The target is ribosomal-protein-alanine acetyltransferase from Mogibacterium.

Target sequence: MLDAVCNEASHVLVRTAEAEDLDAIYALDVATFAIPWSKDALHYDIVENDNSMVLAAEYDGEFAGYADIWTVLDEADLNSIAVSGEFRRRGIGKAVIMSMIRRLEAGGVYTINLEVRASNEPAIWLYKKCGFTECGVRPGYYLDNGEDALIMKRETGDYASE

Starting binder sequence: MSEKEIVKEMIKSLKEDLEELYEEIKKLPNKEDAEELMEKLKEIVPELIRVHKYGEGQEEVKKLKERYKRIRKEYEKKR

Structure prediction before any mutation:
């Protein structure tokens, strides 16, 4: 297994989440999102789901973020990503995304999809910097306020690396 | 509409879609013929994820995930 040992001066470590991470992941999700995941769904993805990859991020040994990813055949969906407010603006979000990409590519998965609030400009810019492009809209996707989701996709091209 | 009501409607729609996909894929002889059905499956995955996310623990959600797994297994068995 390729561990994404921190590629930024050893501050950020991205690793596979374990059952022991559940409480921290859930607490972060509740603190971050208007409509958080159920704890049971996160638990299932960490320990039971054969088609998921859940990543935990640490900053100097402290839990700082997570991501939940599903794979379906040759594609993946980035279901959720959060970075603790305490640790924002330290490149953790990008480190998690790049670790996800490398791990998926190592497993032969070259297409990644996600949904993001149309109003979430910082996240949209981050995804674009990581190679995602807008490819659609899901009207009224977010239940709390009826906001649209932008659909974004990243494809790794063997011949297009620029 | 409440979150609970929306999830119930998604479950109903997904049940119909997954049942239809499962019956269709069983009829096809190889992976190449089944590719269009698998593209349809990929398109409904975001709804299945949403139902998983907000409806986990419900018996109907468990059944949906099992049908989804059966469709994937049926595809993998094909030549």
């Amino acid at each position: 297994m390729l561990d994404a040992v921190c590629n930024e001066a050893s501050h950020v470590l991205v690793r596979t989440a374990e059952a022991e991470d559940l409480d921290a992941i859930y607490a972060l999700d509740v603190a971050t999102f208007a409509i958080p995941w159920s704890k049971d769904a996160l638990h299932y993805d960490i320990v039971e789901n054969d088609n998921s990859m859940v990543l935990a991020a640490e900053y100097d040994g402290e839990f700082a973020g997570y991501a939940d990813i599903w794979t379906v055949l040759d594609e993946a969906d980035l279901n959720s990503i959060a970075v603790s407010g305490e640790f924002r603006r330290r490149g953790i979000g990008k480190a998690v995304i790049m670790s996800m990409i490398r791990r998926l590519e190592a497993g032969g998965v070259y297409t990644i999809n996600l949904e993001v609030r149309a109003s979430n400009e910082p996240a949209i810019w981050l995804y674009k910097k990581c190679g995602f492009t807008e490819c659609g809209v899901r009207p009224g996707y977010y239940l709390d306020n009826g906001e649209d989701a932008l659909i974004m996709k990243r494809e790794t091209g063997d011949y297009a690396s620029e | 509409m409440s979150e609970k009501e929306i999830v119930k409607e998604m479950i109903k729609s997904l049940k119909e879609d997954l049942e239809e996909l499962y019956e269709e894929i069983k009829k096809l002889p190889n992976k190449e013929d089944a590719e269009e059905l698998m593209e349809k499956l990929k398109e409904i995955v975001p709804e299945l994820i949403r139902v998983h996310k907000y409806g986990e623990g419900q018996e109907e959600v468990k059944k949906l995930k099992e049908r989804y797994k059966r469709i994937r297994k049926e595809y993998e068995k094909k030549r």

All structures and binding changes described here are computed predictions, not experimental observations.

## Round 1: Lys42 and Glu56

K42Y/E56G scores below the starting design, which remains the template. In the binder's second helix, Tyr42 trades lysine's salt bridges with target Asp74 and Glu75 for hydrogen bonds to Glu75 and Asn113. In the following loop, Gly56 gives up contact with target Asp40 and Ala41. Losing a positive charge beside two acids is a plausible cost, but either substitution could be responsible.

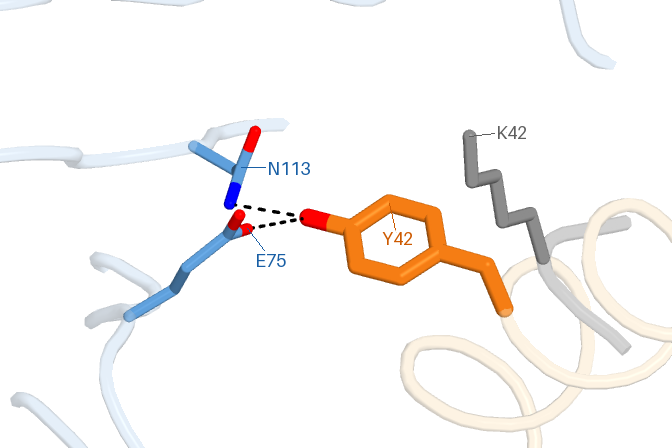
K42Y is shown by target Glu75 and Asn113, with the old binder laid onto the new pose, the old side chain gray, the new one orange and target residues blue. Each close-up shows one of several predicted models, with close polar atoms joined by dashes; the text follows the consensus of the predictions, so the two can differ.

## Round 2: Arg50

R50E is predicted to bind far worse than the template. The binder's Arg50, in helix 2, lies against target Tyr141 and hydrogen-bonds to its backbone. Glutamate probably cannot replace that long hydrogen-bond donor, although the variant has no reliable pose in which to check.

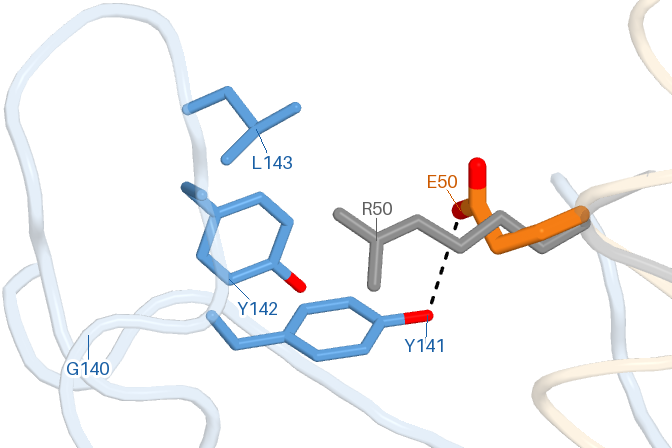
R50E is shown with target Gly140, Tyr141, Tyr142 and Leu143.

## Round 3: Lys65

With K65R, the modelled interaction gets much stronger, and this variant becomes the template. The binder's Lys65, in helix 3, only grazes target Tyr44, whereas arginine rests against it and forms a salt bridge with target Asp40. Its flat, charged tip seems well suited to an aromatic ring beside an acid. Elsewhere, binder Lys53 gains a hydrogen bond to the backbone of target Asn79, and binder Arg72 pairs with target Asp50.

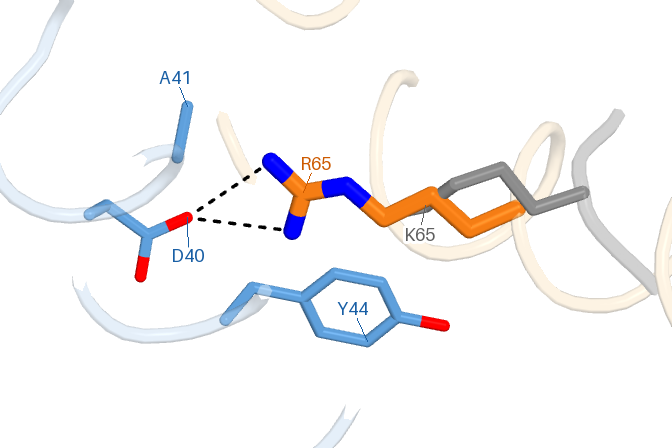
K65R appears beside target Asp40, Ala41 and Tyr44.

## Round 4: Leu18

L18M scores far below the template. Neither residue at this helix 1 position keeps contact with the target, so direct interactions do not explain the result. The salt bridges of binder Arg65 and Arg72 disappear, which may reflect a change in how the helices sit together.

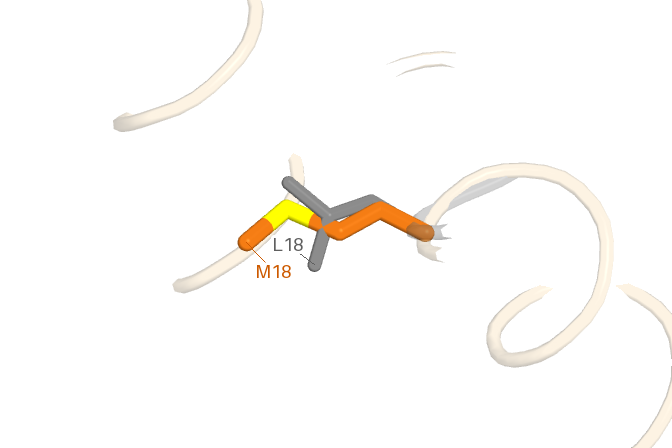
L18M is shown with no target residue near enough to draw.

## Round 5: Lys53

K53E makes the modelled interaction much weaker. At this helix 2 position, glutamate keeps the contact with target Trp37 and the backbone hydrogen bond with Ser38, and even adds a hydrogen bond to Trp37. However, it loses the bond to the backbone of target Asn79, suggesting that lysine's reach and donor group matter.

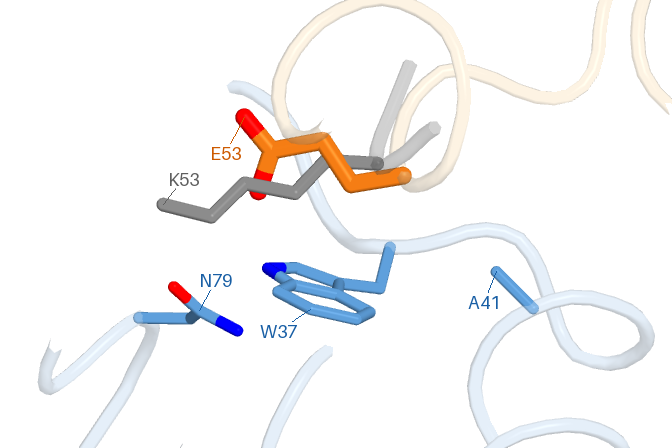
K53E is drawn with target Trp37, Ala41 and Asn79.

## Round 6: Ile49 and Lys53

I49A/K53Q is predicted to bind much worse than the template. In helix 2, binder Ile49 spans target Trp70, Asp77 and Asn79, while the small alanine reaches only Trp70. Binder Gln53 stays on target Trp37 but loses the hydrogen bonds with Ser38 and Asn79. Both packing and polar contacts suffer, and their effects cannot be separated.

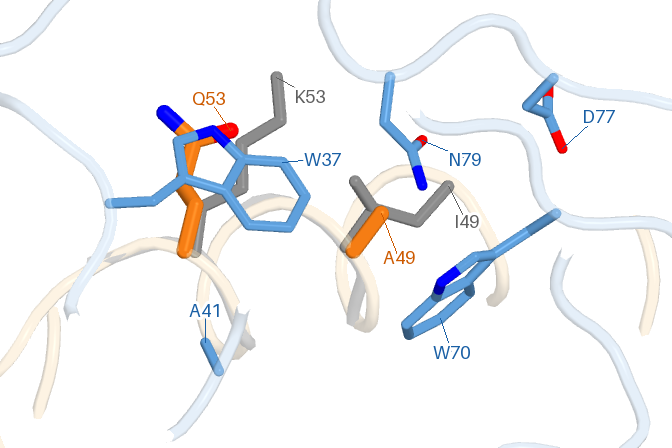
I49A/K53Q is shown among target Trp37, Ala41, Trp70, Asp77 and Asn79.

## Round 7: Ile6 and Lys53

I6V/K53N scores far below the template. In helix 1, the shorter Val6 retains little of isoleucine's contact with target Leu143. Binder Asn53 merely brushes target Ile35 and Trp37 and keeps neither hydrogen bond, while binder His52 loses its bond to target Asp45. This fits a need for lysine at position 53, though Val6 may contribute.

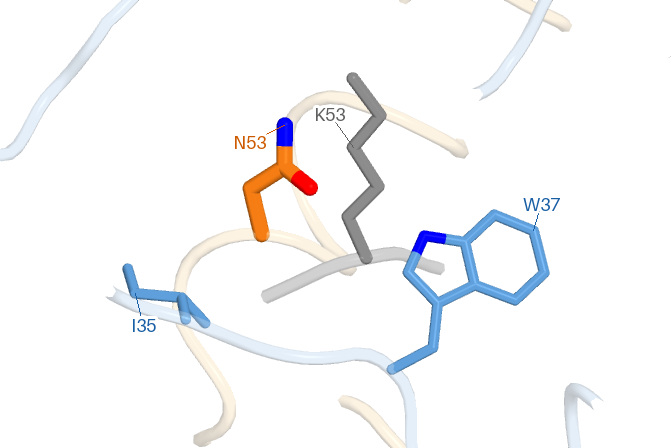
K53N is shown near target Ile35 and Trp37, with the old binder overlaid on the new pose.

## Round 8: Lys42 and Arg72

Under K42F/R72E, the modelled interaction weakens sharply. Binder Phe42 lies against target Val72, Leu73 and Glu75 but cannot form lysine's salt bridges. In helix 3, binder Glu72 touches target Leu73 in place of arginine's contacts with Asp50 and Asn51. Each substitution removes a positive partner for the target's acids, which the new packing apparently fails to offset.

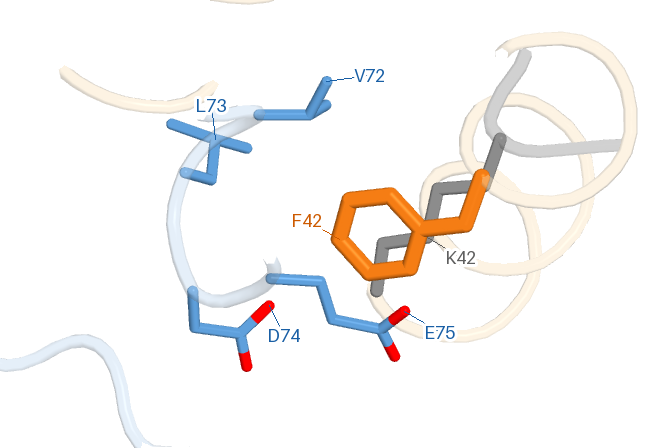
K42F appears with target Val72, Leu73, Asp74 and Glu75.

## Round 9: Pro46

P46G is predicted to bind far worse. The binder's Pro46, within helix 2, sits against target Arg138, whereas glycine only skims Arg138 and Tyr141. The salt bridge from binder Arg65 to target Asp40 also goes. Glycine removes the ring's surface and frees the backbone, and either change could unsettle the interface.

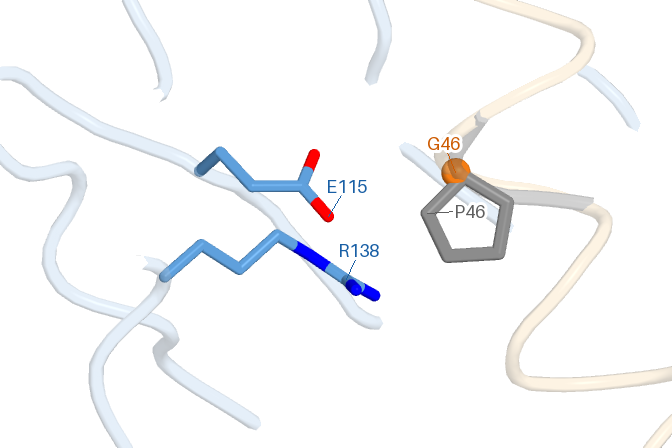
P46G is shown beside target Glu115 and Arg138.

## Round 10: Gln58 and Arg72

Q58N/R72S scores far below the template. Both side chains in binder helix 3 get shorter: Asn58 no longer reaches target Asp40, and Ser72 loses the salt bridge with target Asp50 and scarcely meets Asn51. Binder Lys69 replaces Lys73 as a partner for Asp50. As in round 8, Arg72 looks useful, but neither round changes it alone.

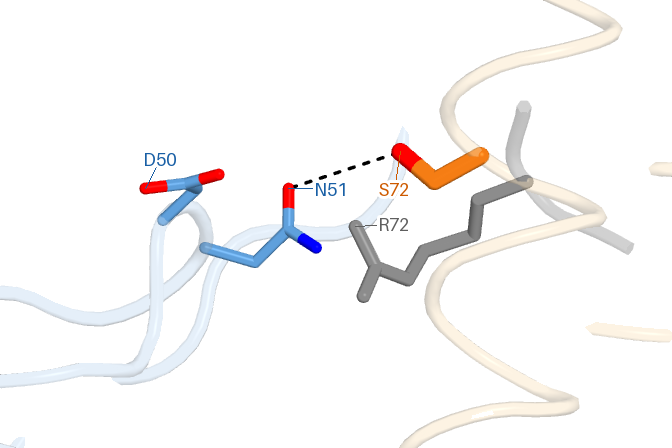
R72S is drawn with target Asp50 and Asn51.

## Round 11: Tyr68 and Lys73

Y68M/K73E leaves the modelled interaction much weaker. In binder helix 3, Met68 loses tyrosine's packing against target Trp70 and makes only glancing contact with target Val72 and Leu73. Reversing the charge at binder position 73 removes its salt bridge with target Asp50, and those of binder Arg65 and Arg72 go too. The missing ring and the added acid may both count.

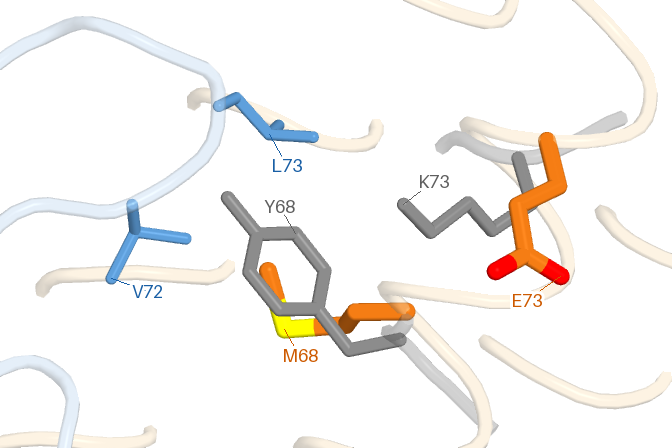
Y68M/K73E is shown by target Val72 and Leu73, with the old binder laid onto the new pose.

## Round 12: Val45

V45Y is predicted to bind much worse than the template. Valine at this helix 2 position touches target Val72, and tyrosine extends to Trp70 and Asp77 as well. Yet binder Arg72 and Lys73 both lose their salt bridges with target Asp50. The bulky ring may gain local contact at the expense of the wider fit.

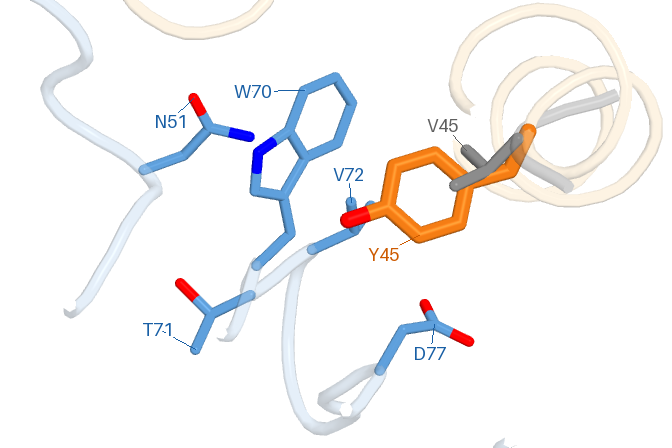
V45Y appears among target Asn51, Trp70, Thr71, Val72 and Asp77.

## Round 13: Lys8 and Lys15

K8F/K15I scores far above the template and replaces it, carrying K65R along. Neither helix 1 lysine has a lasting target contact, but Phe8 packs against target Asp40, Ala41 and Tyr44, and Ile15 against Trp70 and Val72. The pose shifts: binder Lys4 pairs with target Asp40 and binder Glu19 hydrogen-bonds to the backbone of target Leu73, while binder Glu3 and Ile6 leave target Leu143. The hydrophobic pair probably helps helix 1 cover the target's nonpolar side chains, though neither substitution can be credited alone.

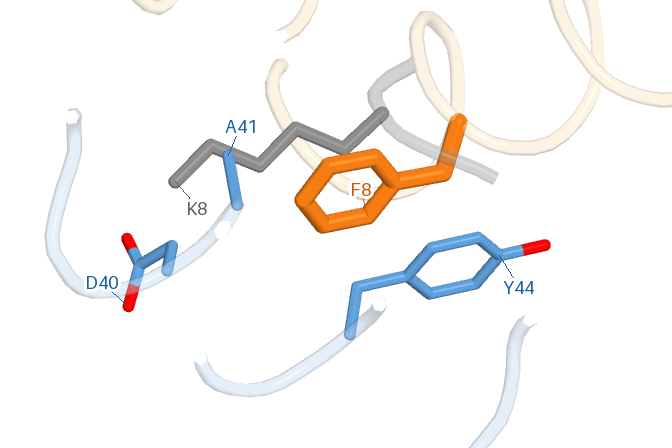
K8F is shown with target Asp40, Ala41 and Tyr44, with the old binder overlaid on the new pose.

## Round 14: Val45 and His52

With V45L/H52Y, the modelled interaction is far weaker than that of the new template. In helix 2, Leu45 still meets target Val72 and Leu73, and Tyr52 keeps histidine's partners, including hydrogen bonds to target Asp45 and the Ala41 backbone. The contacts therefore leave the drop unexplained. Both replacements are larger, so crowding is one possibility.

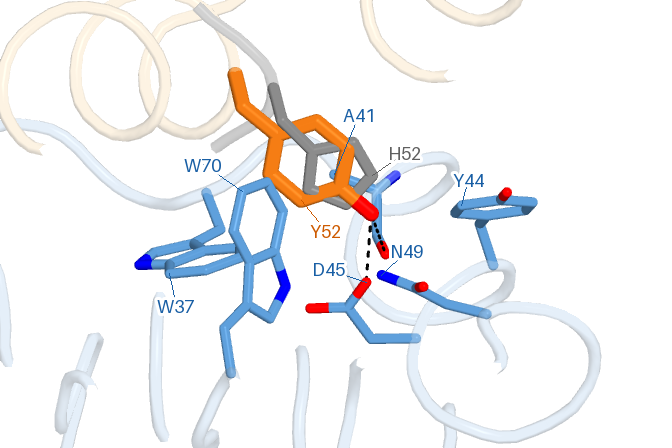
H52Y is drawn among target Trp37, Ala41, Tyr44, Asp45, Asn49 and Trp70.

## Round 15: Lys53 and Tyr54

K53T/Y54L is predicted to bind worse, so the template stands. In helix 2, Thr53 holds on to target Trp37 and Ser38 but lacks the bond to Asn79. Binder Leu54 gives up tyrosine's packing against target Ile35, and its backbone bonds to Ser38. The pose also moves, taking binder Lys4 and Phe8 off target Asp40, so the cost may extend beyond the substituted positions.

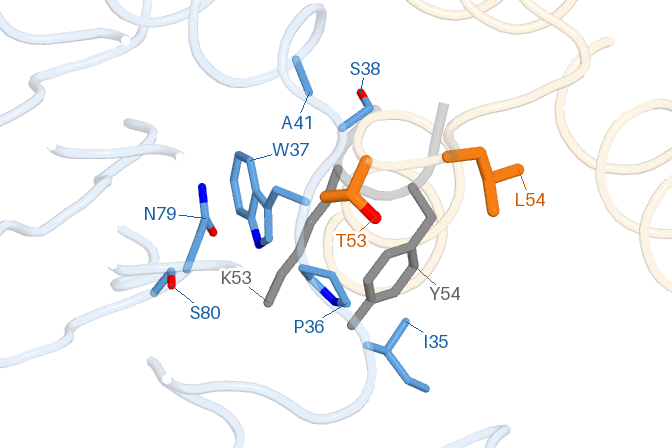
K53T/Y54L appears with target Ile35, Pro36, Trp37, Ser38, Ala41, Asn79 and Ser80.

## What the predictions favor

The best design is the round 13 variant, K8F/K15I/K65R relative to the start. It scores far above the starting design, and its interface is predicted with confidence.

Final binder sequence: MSEKEIVFEMIKSLIEDLEELYEEIKKLPNKEDAEELMEKLKEIVPELIRVHKYGEGQEEVKKLRERYKRIRKEYEKKR

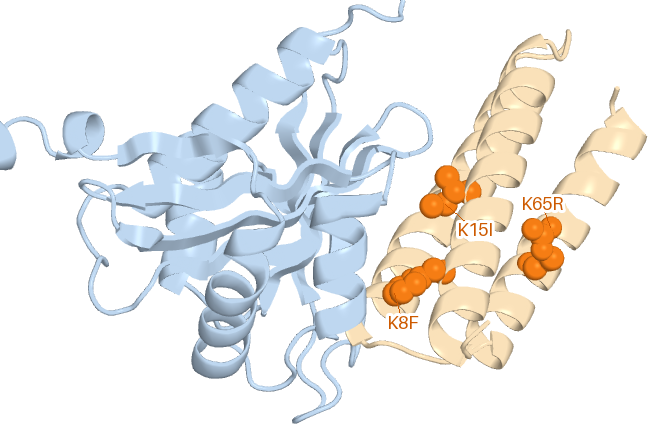
The whole final complex is shown with the target pale blue, the binder pale orange and the side chains that differ from the start as orange spheres.

The predictions favor a binder whose helix 2 carries the core of the interface. They prefer a compact Val45 against target Val72 and Leu73, Pro46 against target Arg138, and a hydrophobic Ile49 large enough to span target Trp70, Asp77 and Asn79. Long, positive donors at binder Arg50 and Lys53 reach the target backbone at Tyr141 and Asn79, respectively. Binder His52 bonds to target Asp45 amid aromatic rings, binder Lys42 pairs with target Glu75, and binder Tyr54 covers target Ile35. The evidence is clearest for positions 45, 46, 50 and 53, each of which is tested alone.

On helix 1, the predictions favor the aromatic Phe8 and aliphatic Ile15 together, facing target Tyr44, Trp70 and Val72. On helix 3 they favor Arg65, although its contacts, like those of Tyr68, Arg72 and Lys73, belong to the earlier pose and are not part of the final interface.

They argue against replacing the interface's basic residues with acids, shortening side chains that already reach the target, and adding bulk at position 45 or, less certainly, 52. Even a mild substitution without direct target contact, such as L18M, can carry a large predicted cost.